# Reshaping a minibinder for an Aliivibrio outer membrane protein

The target is an outer membrane beta-barrel domain-containing protein from Aliivibrio: MRQLYLLLTILFSISAHADKSGYYITTNIENSSVTFLGSQTDLDGGYNIKGGYDFPISDTFYMSVELEYNNMGRFDFDWRNKNQYATSHVDAHFFGANLKYRAYMFESDFFITSMFGYGYYYLDMDVDFYLEDGQLGYIGKGSQSESALGLSYGFEAGYDLSKHITLTAGHNIARAIMDGIGYDFGTTYVGLTYNF

The starting design is a 92-residue helical minibinder: MKLIFLFFLLAELLENIDDPEVAEEKAEEILELLDKKPVFDDEELEEILKKALEKLLKIVKNGKDGKIDEEAVEEVLEILFEAMYEVLQSNN

Predicted complex (target, then binder):
């Protein structure tokens, strides 16, 4: 009985102290790029969805554990050599988890966050092949899917607009290794969080 | 991995064949990619790919001041296009 009361008292105290403790869902729009071997390309149309739990450490500090799906977007490239033509689309995705540390500044609703993440990066390529310029020369399609485990680190600034709504913007960098080669992802984002 | 970005680098090389400095940079990136690990499990296809890519890199690096032999590059790229089609179709 006494230990149950202590546990309940701790859980209640955490809830009573925290404006933003508990479950949350986040959505961001983003611009990502991938860099490898000195080449860089930008990904179009990126967004992510995150769900997690905020643990109050103090009135100033929160820790979060979070799961993320990230549609990092698409990049395209074409092959045109004499009568050979190909259109290629590469979609990048991430599934993983993040650990966040959030600190409120100046006794305000403004905060900064450090983030560490890990998970799987997936690249999916689809190619249409042609032996002539244009659609009449179509000979078939091809595909390739590849994945790698990566680690990430990021910073975020945010502002609590209300008890339930938080506005954020941030930058995340990640490194995934595929067959001994490093691929660096850079992502800048803005988004909203709903705190339940 | 390596196949997606190999195809991308080859397309970039082809797009920039008129600029010897950029073409050489892409060629060096392709060479570095190949030196790490095999691209394919099929040894026969890997050998064809490596020979074609080594020839391509020689043509790009041996280009005279401001001029790469574009016709020779295009002939090698025809071989690579067919190899890539065969591989990517089989993965489909």
């Amino acid at each position: 009985m006494r230990q149950l009361y202590l546990l309940l008292t701790i859980l209640f105290s955490i809830s009573a102290h925290a404006d933003k403790s508990g479950y949350y869902i986040t959505t961001n729009i983003e611009n990502s790029s991938v860099t490898f071997l000195g080449s860089q390309t930008d990904l179009d149309g990126g967004y992510n969805i995150k769900g997690g739990y905020d643990f109050p450490i103090s009135d100033t500090f929160y820790m979060s554990v979070e799961l993320e799906y990230n549609n990092m977007g698409r990049f395209d490239f074409d092959w045109r050599n004499k009568n050979q033509y190909a259109t290629s689309h590469v979609d990048a995705h991430f599934f993983g988890a993040n650990l966040k540390y959030r600190a409120y500044m100046f006794e305000s609703d403004f905060f900064i966050t450090s983030m560490f993440g890990y998970g799987y990066y997936y690249l999916d390529m689809d190619v249409d092949f042609y032996l002539e310029d244009g659609q009449l020369g179509y000979i078939g399609k091809g595909s390739q899917s590849e994945s790698a485990l990566g680690l990430s680190y990021g910073f975020e600034a945010g502002y609590d607009l209300s008890k339930h709504i938080t506005l954020t913007a941030g930058h995340n960098i990640a490194r995934a290794i595929m067959d001994g080669i490093g691929y660096d992802f850079g992502t800048t984002y803005v988004g909203l969080t709903y705190n339940f | 991995m390596k196949l997606i970005f190999l195809f991308f680098l080859l397309a970039e090389l082809l797009e920039n064949i008129d600029d010897p400095e950029v073409a050489e940079e892409k060629a060096e990136e392709i060479l570095e990619l190949l030196d790490k690990k095999p691209v394919f499990d099929d040894e026969e296809l890997e050998e064809i790919l490596k020979k074609a890519l080594e020839k391509l890199l020689k043509i790009v690096k041996n280009g005279k001041d401001g001029k790469i032999d574009e016709e020779a590059v295009e002939e090698v790229l025809e071989i690579l296009f067919e190899a890539m089609y065969e591989v990517l179709q089989s993965n489909n």

The site lies mostly on the target's strands. It mixes nonpolar residues, including F36, F77, W79, M125 and F129, with polar ones such as S39, N81, Q144 and E146. The binder meets it with helices 1, 2 and 4. All structures and outcomes here are computed, not measured. Each round makes replacements in the parent sequence, the best design so far.

## K2P/E78Q/M84F

Binder K2, in the opening loop, rests against target D179 and I181. In helix 4, E78 forms a salt bridge with target K82, and M84 grazes F129. Is K2→P/E78→Q/M84→F worth making?

Probably: binding is predicted to improve, and this becomes the parent sequence. P2 touches the target only lightly, Q78 gives up the salt bridge, and F84 still just grazes F129. Binder M1 gains a backbone hydrogen bond to target D179, perhaps because proline stiffens the loop.

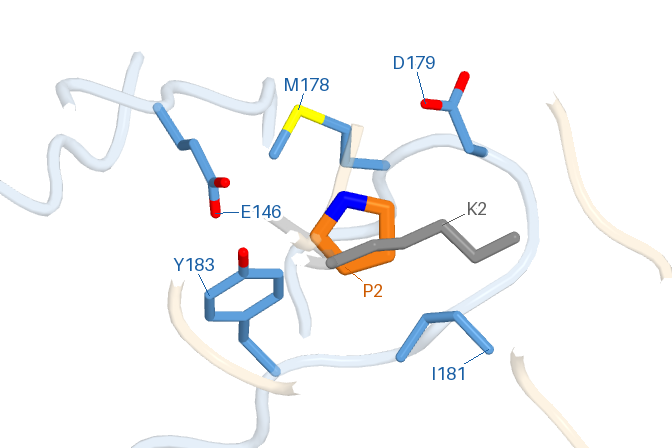
K2→P near target E146, D179 and I181, with the old side chain gray, the new one orange and target residues blue. Only one of the repeated predictions is pictured each time, with dashes for its possible hydrogen bonds; the description keeps to bonds found in a majority of the models.

## L3F/L10A/L77M

Binder L3 lies against target Q144, while L10 and L77 both meet W79. If we introduce L3→F/L10→A/L77→M, should the binder improve?

No, a decline is expected. All three keep their partners, and M77 adds target N81. Binder K37 loses its salt bridge to target D179, but the local contacts offer no clear explanation.

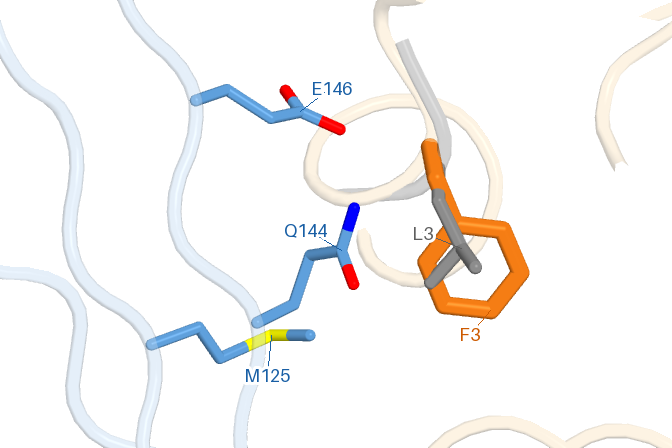
L3→F beside target M125, Q144 and E146.

## L3M/E74Q/N92Q

Binder L3 touches target Q144, E74 sits against N81 and K82, and the terminal N92 meets K141. Is L3→M/E74→Q/N92→Q predicted to be the better binder?

Yes, and it becomes the parent sequence. M3 keeps leucine's contacts, and Q74 hydrogen-bonds to target N81. Q92 adds contact with target G142 and a hydrogen bond to S143. Glutamine's extra reach may help, though the gain belongs to the trio.

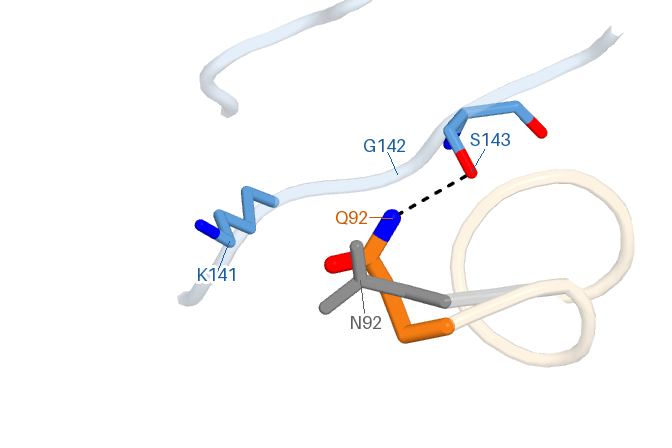
N92→Q alongside target K141, G142 and S143.

## F8L/L14Y/Q74F

In helix 1, binder F8 contacts target T41 and F77, and L14 spans W79, R80 and N81. Binder Q74 hydrogen-bonds to N81. Does F8→L/L14→Y/Q74→F retain, exceed or fall short of the parent's binding?

It is predicted to fall short. L8 trades target T41 for F75, Y14 loses W79, and F74 bonds to N81 through backbone. Two new rings may be awkward at this polar edge.

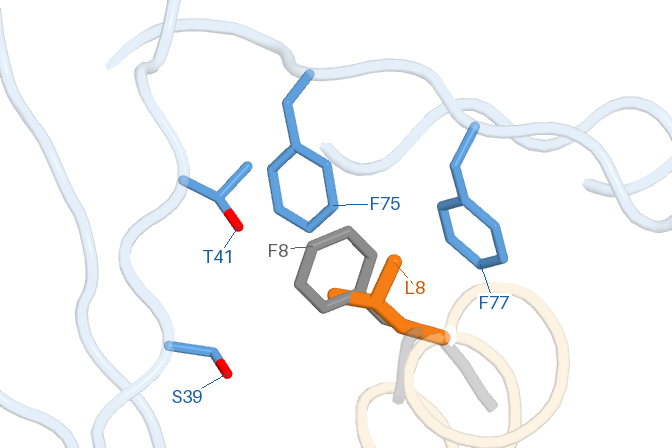
F8→L near target T41, F75 and F77.

## F8R/K26P/L33M

Binder F8 sits against target T41 and F77. In helix 2, K26 hydrogen-bonds to target S39 and the L37 backbone, and L33 touches L37 and I181. Does F8→R/K26→P/L33→M gain or lose affinity?

It loses affinity in the prediction. R8 adds hydrogen bonds to target S39 and T41, and M33 trades L37 for F36. P26 forms neither of lysine's bonds, and proline may also distort the helix.

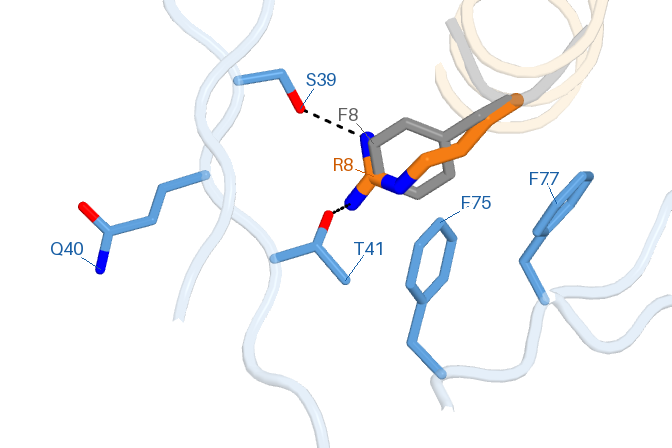
F8→R beside target S39, T41, F75 and F77.

## L6F/F84V/L88F

Binder L6 brushes target F36, and F84 brushes F129. Binder L88 nestles among target M125, F129 and G142, with a backbone hydrogen bond to S143. Is L6→F/F84→V/L88→F good or bad for binding?

Bad, with a large predicted drop. F6 makes no lasting contact, while V84 settles against target F129. F88 adds V127 but loses the S143 bond, suggesting that the ring holds the helix away from the strand.

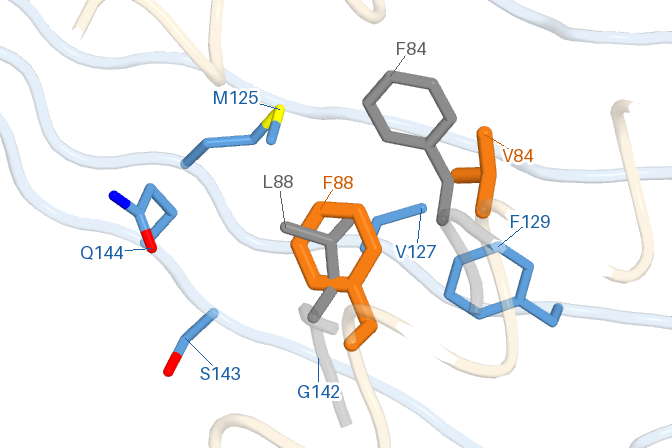
L88→F and F84→V near target M125, V127, F129 and S143.

## F7R/K26L/L80R

Binder F7 covers target F77, W79, M125 and V127. Binder K26 bonds to target L37 and S39, and L80 leans on W79. Is F7→R/K26→L/L80→R worth a try?

Probably not: predicted binding falls sharply, and the binder cannot be placed reliably. With no trustworthy contacts to read, one plausible cause is the cost of burying two charges against a greasy surface.

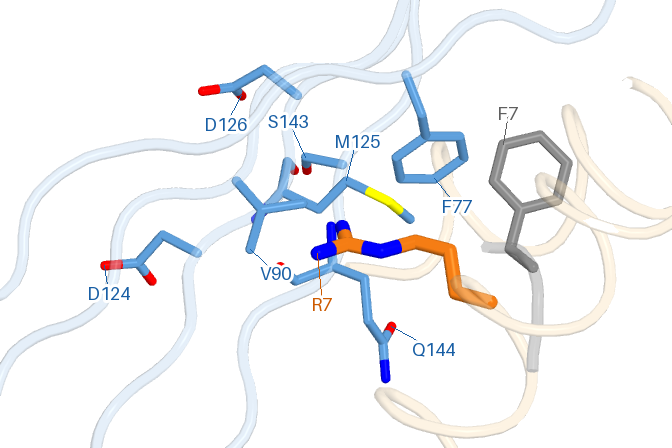
F7→R laid onto the earlier design's pose, near target F77, V90 and M125.

## K26R/L88E/Q92R

Binder K26 bonds to target L37 and S39, L88 sits by M125 and F129, and Q92 bonds to S143. Should we expect K26→R/L88→E/Q92→R to improve the binder?

No, a steep decline is expected, and the binding arrangement is uncertain. Glutamate at 88 is a likely suspect, since it would bring a carboxylate into nonpolar surroundings.

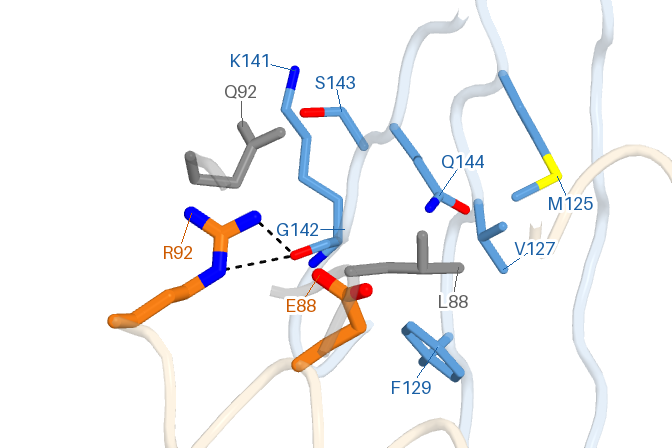
L88→E and Q92→R with target M125, F129, K141 and S143.

## F8I/L10V/E12L

Along helix 1, binder F8 meets target T41 and F77, L10 skims W79, and E12 hydrogen-bonds to S39. Is F8→I/L10→V/E12→L predicted to bind better?

No, it is predicted to be far worse. I8 touches target F75 and F77, V10 drops away from W79, and L12 cannot make the S39 bond. Isoleucine and valine branch close to the backbone, which may also weaken the helix.

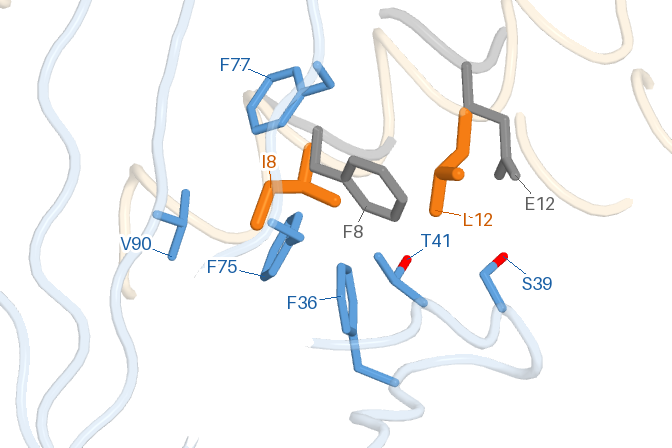
F8→I and E12→L near target S39, T41, F75 and F77.

## P2A/E12F/E15D

Binder P2 now lies against target F36, M178 and I181. Binder E12 bonds to target S39, and E15 just reaches D78. Does P2→A/E12→F/E15→D keep, beat or trail the parent's binding?

It trails far behind in the prediction. A2 loses proline's nonpolar contacts, F12 touches target S39 without bonding, and D15 only skims F77. Binder M3 also loses its backbone bond to target E146, consistent with a looser opening loop.

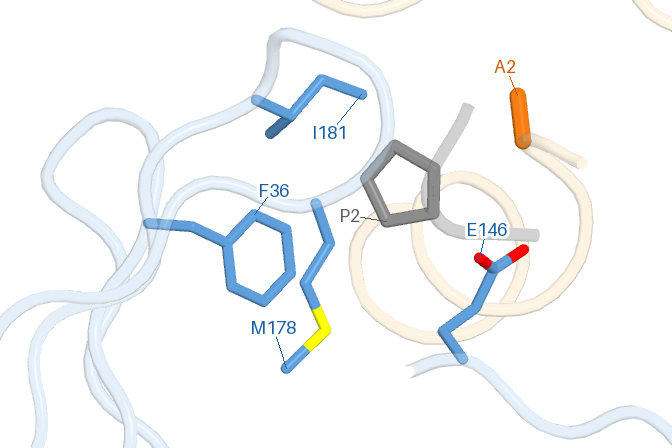
P2→A near target F36, E146, M178 and I181.

## F7I/L10I/E15D

Binder F7 bridges target F77 and W79 to M125 and V127. Binder L10 and E15 lightly touch target W79 and D78, respectively. Does affinity rise or fall with F7→I/L10→I/E15→D?

It is predicted to fall. I7 keeps target F77 and W79 but no longer reaches M125 or V127, while I10 and D15 lose touch with the target. Position 7 seems to need breadth as well as nonpolar character.

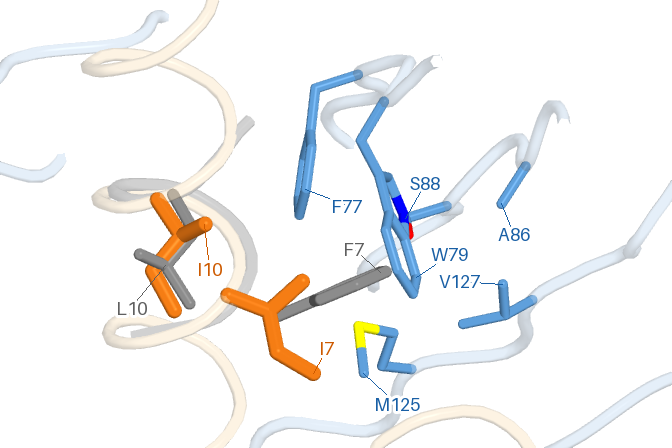
F7→I and L10→I near target F77, W79, M125 and V127.

## F8Y/K26D/K37R

Binder F8 contacts target T41 and F77, K26 bonds to L37 and S39, and the loop residue K37 rests on D179. Is F8→Y/K26→D/K37→R good or bad for binding?

Bad, by the prediction. Y8 trades target T41 for F75, and R37 adds a hydrogen bond to the D179 backbone. D26 loses both of lysine's bonds, probably because it is short and cannot donate to a backbone carbonyl.

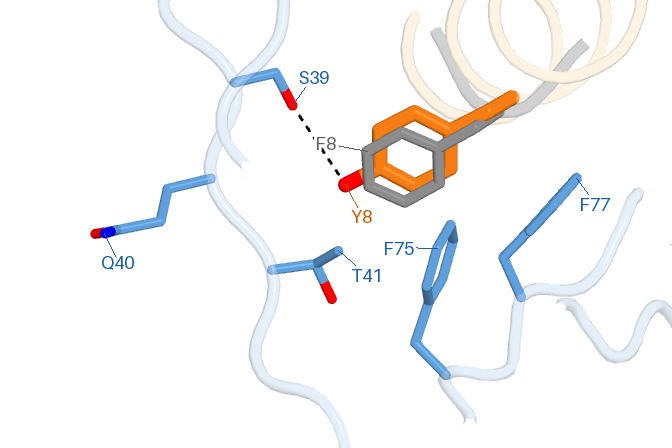
F8→Y beside target T41, F75 and F77.

## L88H/N91Y/Q92D

Binder L88, N91 and Q92 all hydrogen-bond to target S143. L88 also touches target M125, F129 and G142, and N91 bonds to Q144. Is L88→H/N91→Y/Q92→D worth it?

Probably not, as a large loss of binding is predicted. H88 keeps only target F129 and G142, and neither Y91 nor D92 stays in contact. Losing these hydrogen bonds together likely frees the binder's tail from the strand.

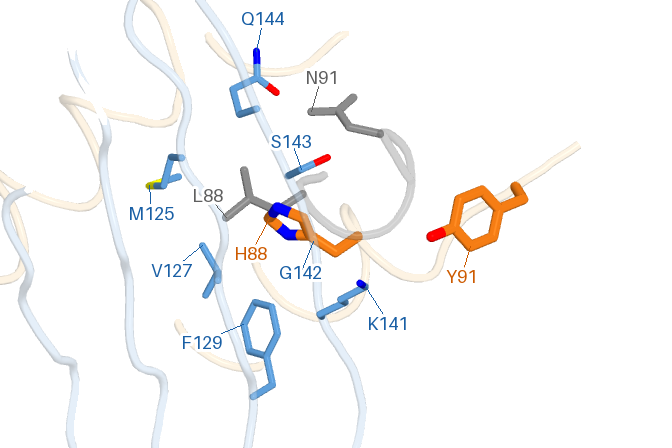
L88→H and N91→Y near target M125, F129, S143 and Q144.

## I4F/E12K/F81M

Binder I4 fits among target V90, L123, M125, Q144 and E146. Binder E12 bonds to target S39, and F81 covers W79, Q84, Y85 and F129. Would I4→F/E12→K/F81→M improve the binder?

No, a sharp decline is expected, with no dependable placement on the target. A ring may overfill the space at 4 while methionine underfills it at 81, and the charge reversal at 12 could contribute too.

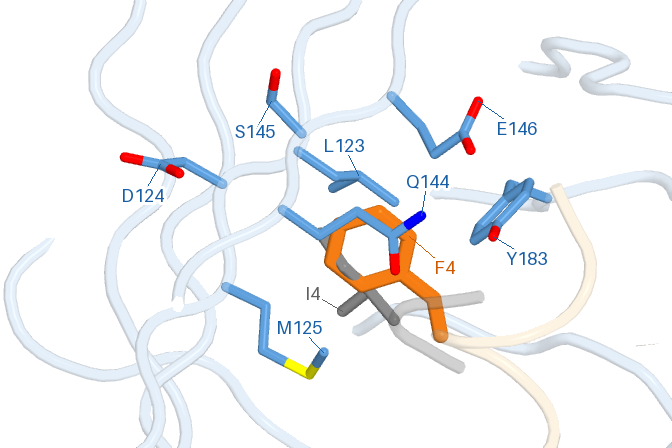
I4→F among target L123, M125, Q144 and E146.

## F5G/L6V/L14A

Binder F5 touches target V34, F36, F75, L123 and Y183. Binder L6 grazes target F36, and L14 lies along W79, R80 and N81. Is F5→G/L6→V/L14→A predicted to be the better binder?

Yes, and it becomes the parent sequence. G5 and A14 only skim the target, and V6 has no lasting contact. Binder F8 gains target F36, and Q74 bonds to the K82 backbone. Less bulk may let the helices settle differently, but the contacts do not clearly explain the gain.

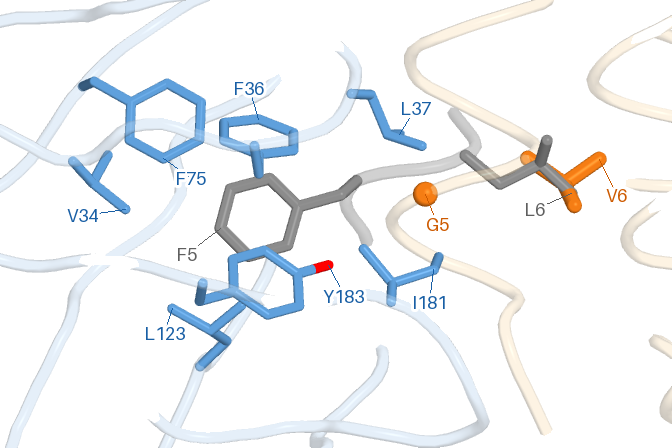
F5→G and L6→V near target V34, F36, L123 and Y183.

## M1S/F8K/K55T

Binder M1 bonds to target D179 through its backbone, F8 now meets F36, S39 and F77, and K55, in helix 3, has no stable target partner. Does M1→S/F8→K/K55→T retain, exceed or fall short of the parent's binding?

Predicted binding is about the same, so the parent sequence stays. S1 keeps the backbone bond, and T55 remains clear of the target. K8 touches target F36, F75 and F77, where its long hydrocarbon stem may stand in for the ring.

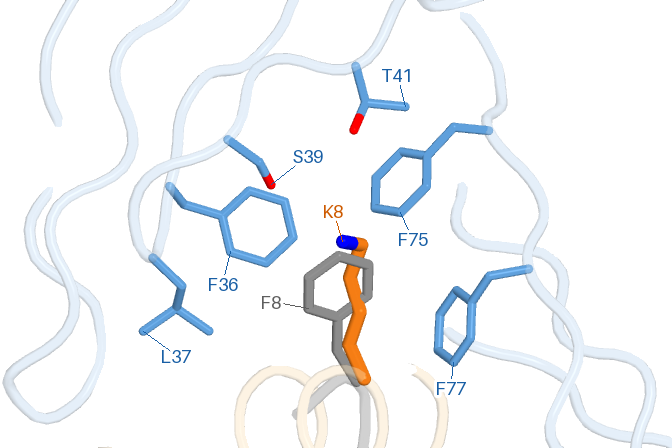
F8→K near target F36, F75 and F77.

## The resulting design

The best design combines K2→P/E78→Q/M84→F, L3→M/E74→Q/N92→Q and F5→G/L6→V/L14→A: MPMIGVFFLLAELAENIDDPEVAEEKAEEILELLDKKPVFDDEELEEILKKALEKLLKIVKNGKDGKIDEEAVQEVLQILFEAFYEVLQSNQ

It is predicted to bind far better than the start, with a confidently modelled interface.

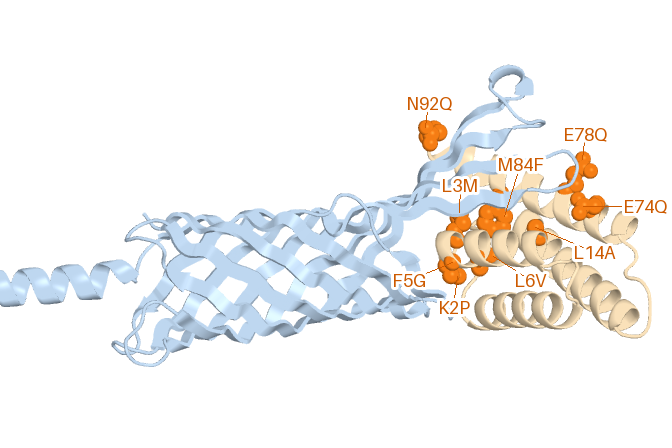
The whole final complex, with the target pale blue, the binder pale orange and side chains that differ from the start as orange spheres.

## What this target wants

Every round changes three residues, so preferences at single positions are inferences.

The predictions favor a closely fitted nonpolar core. Binder I4 sits by target L123 and M125, the broad rings of F7 and F81 meet W79 and F129, and L88 fits against M125 and F129. Binder Y85, never varied, also covers F129 and bonds to the I139 backbone.

Around that core, they favor proline at binder position 2, backbone bonds from the first residues to target D179 and E146, and neutral amides at 91 and 92 for target S143 and Q144. Binder K26, L10 and E12 look worth keeping, since every round replacing one fares worse, although K26 is not among the final design's contacts.

The predictions argue against charge at binder 7, 80 or 88, rings at 4 or 88, and a smaller side chain at 7. Small residues suit the set at 5, 6 and 14, and position 8 can take lysine in that setting. On this target, fit appears to matter more than added bulk.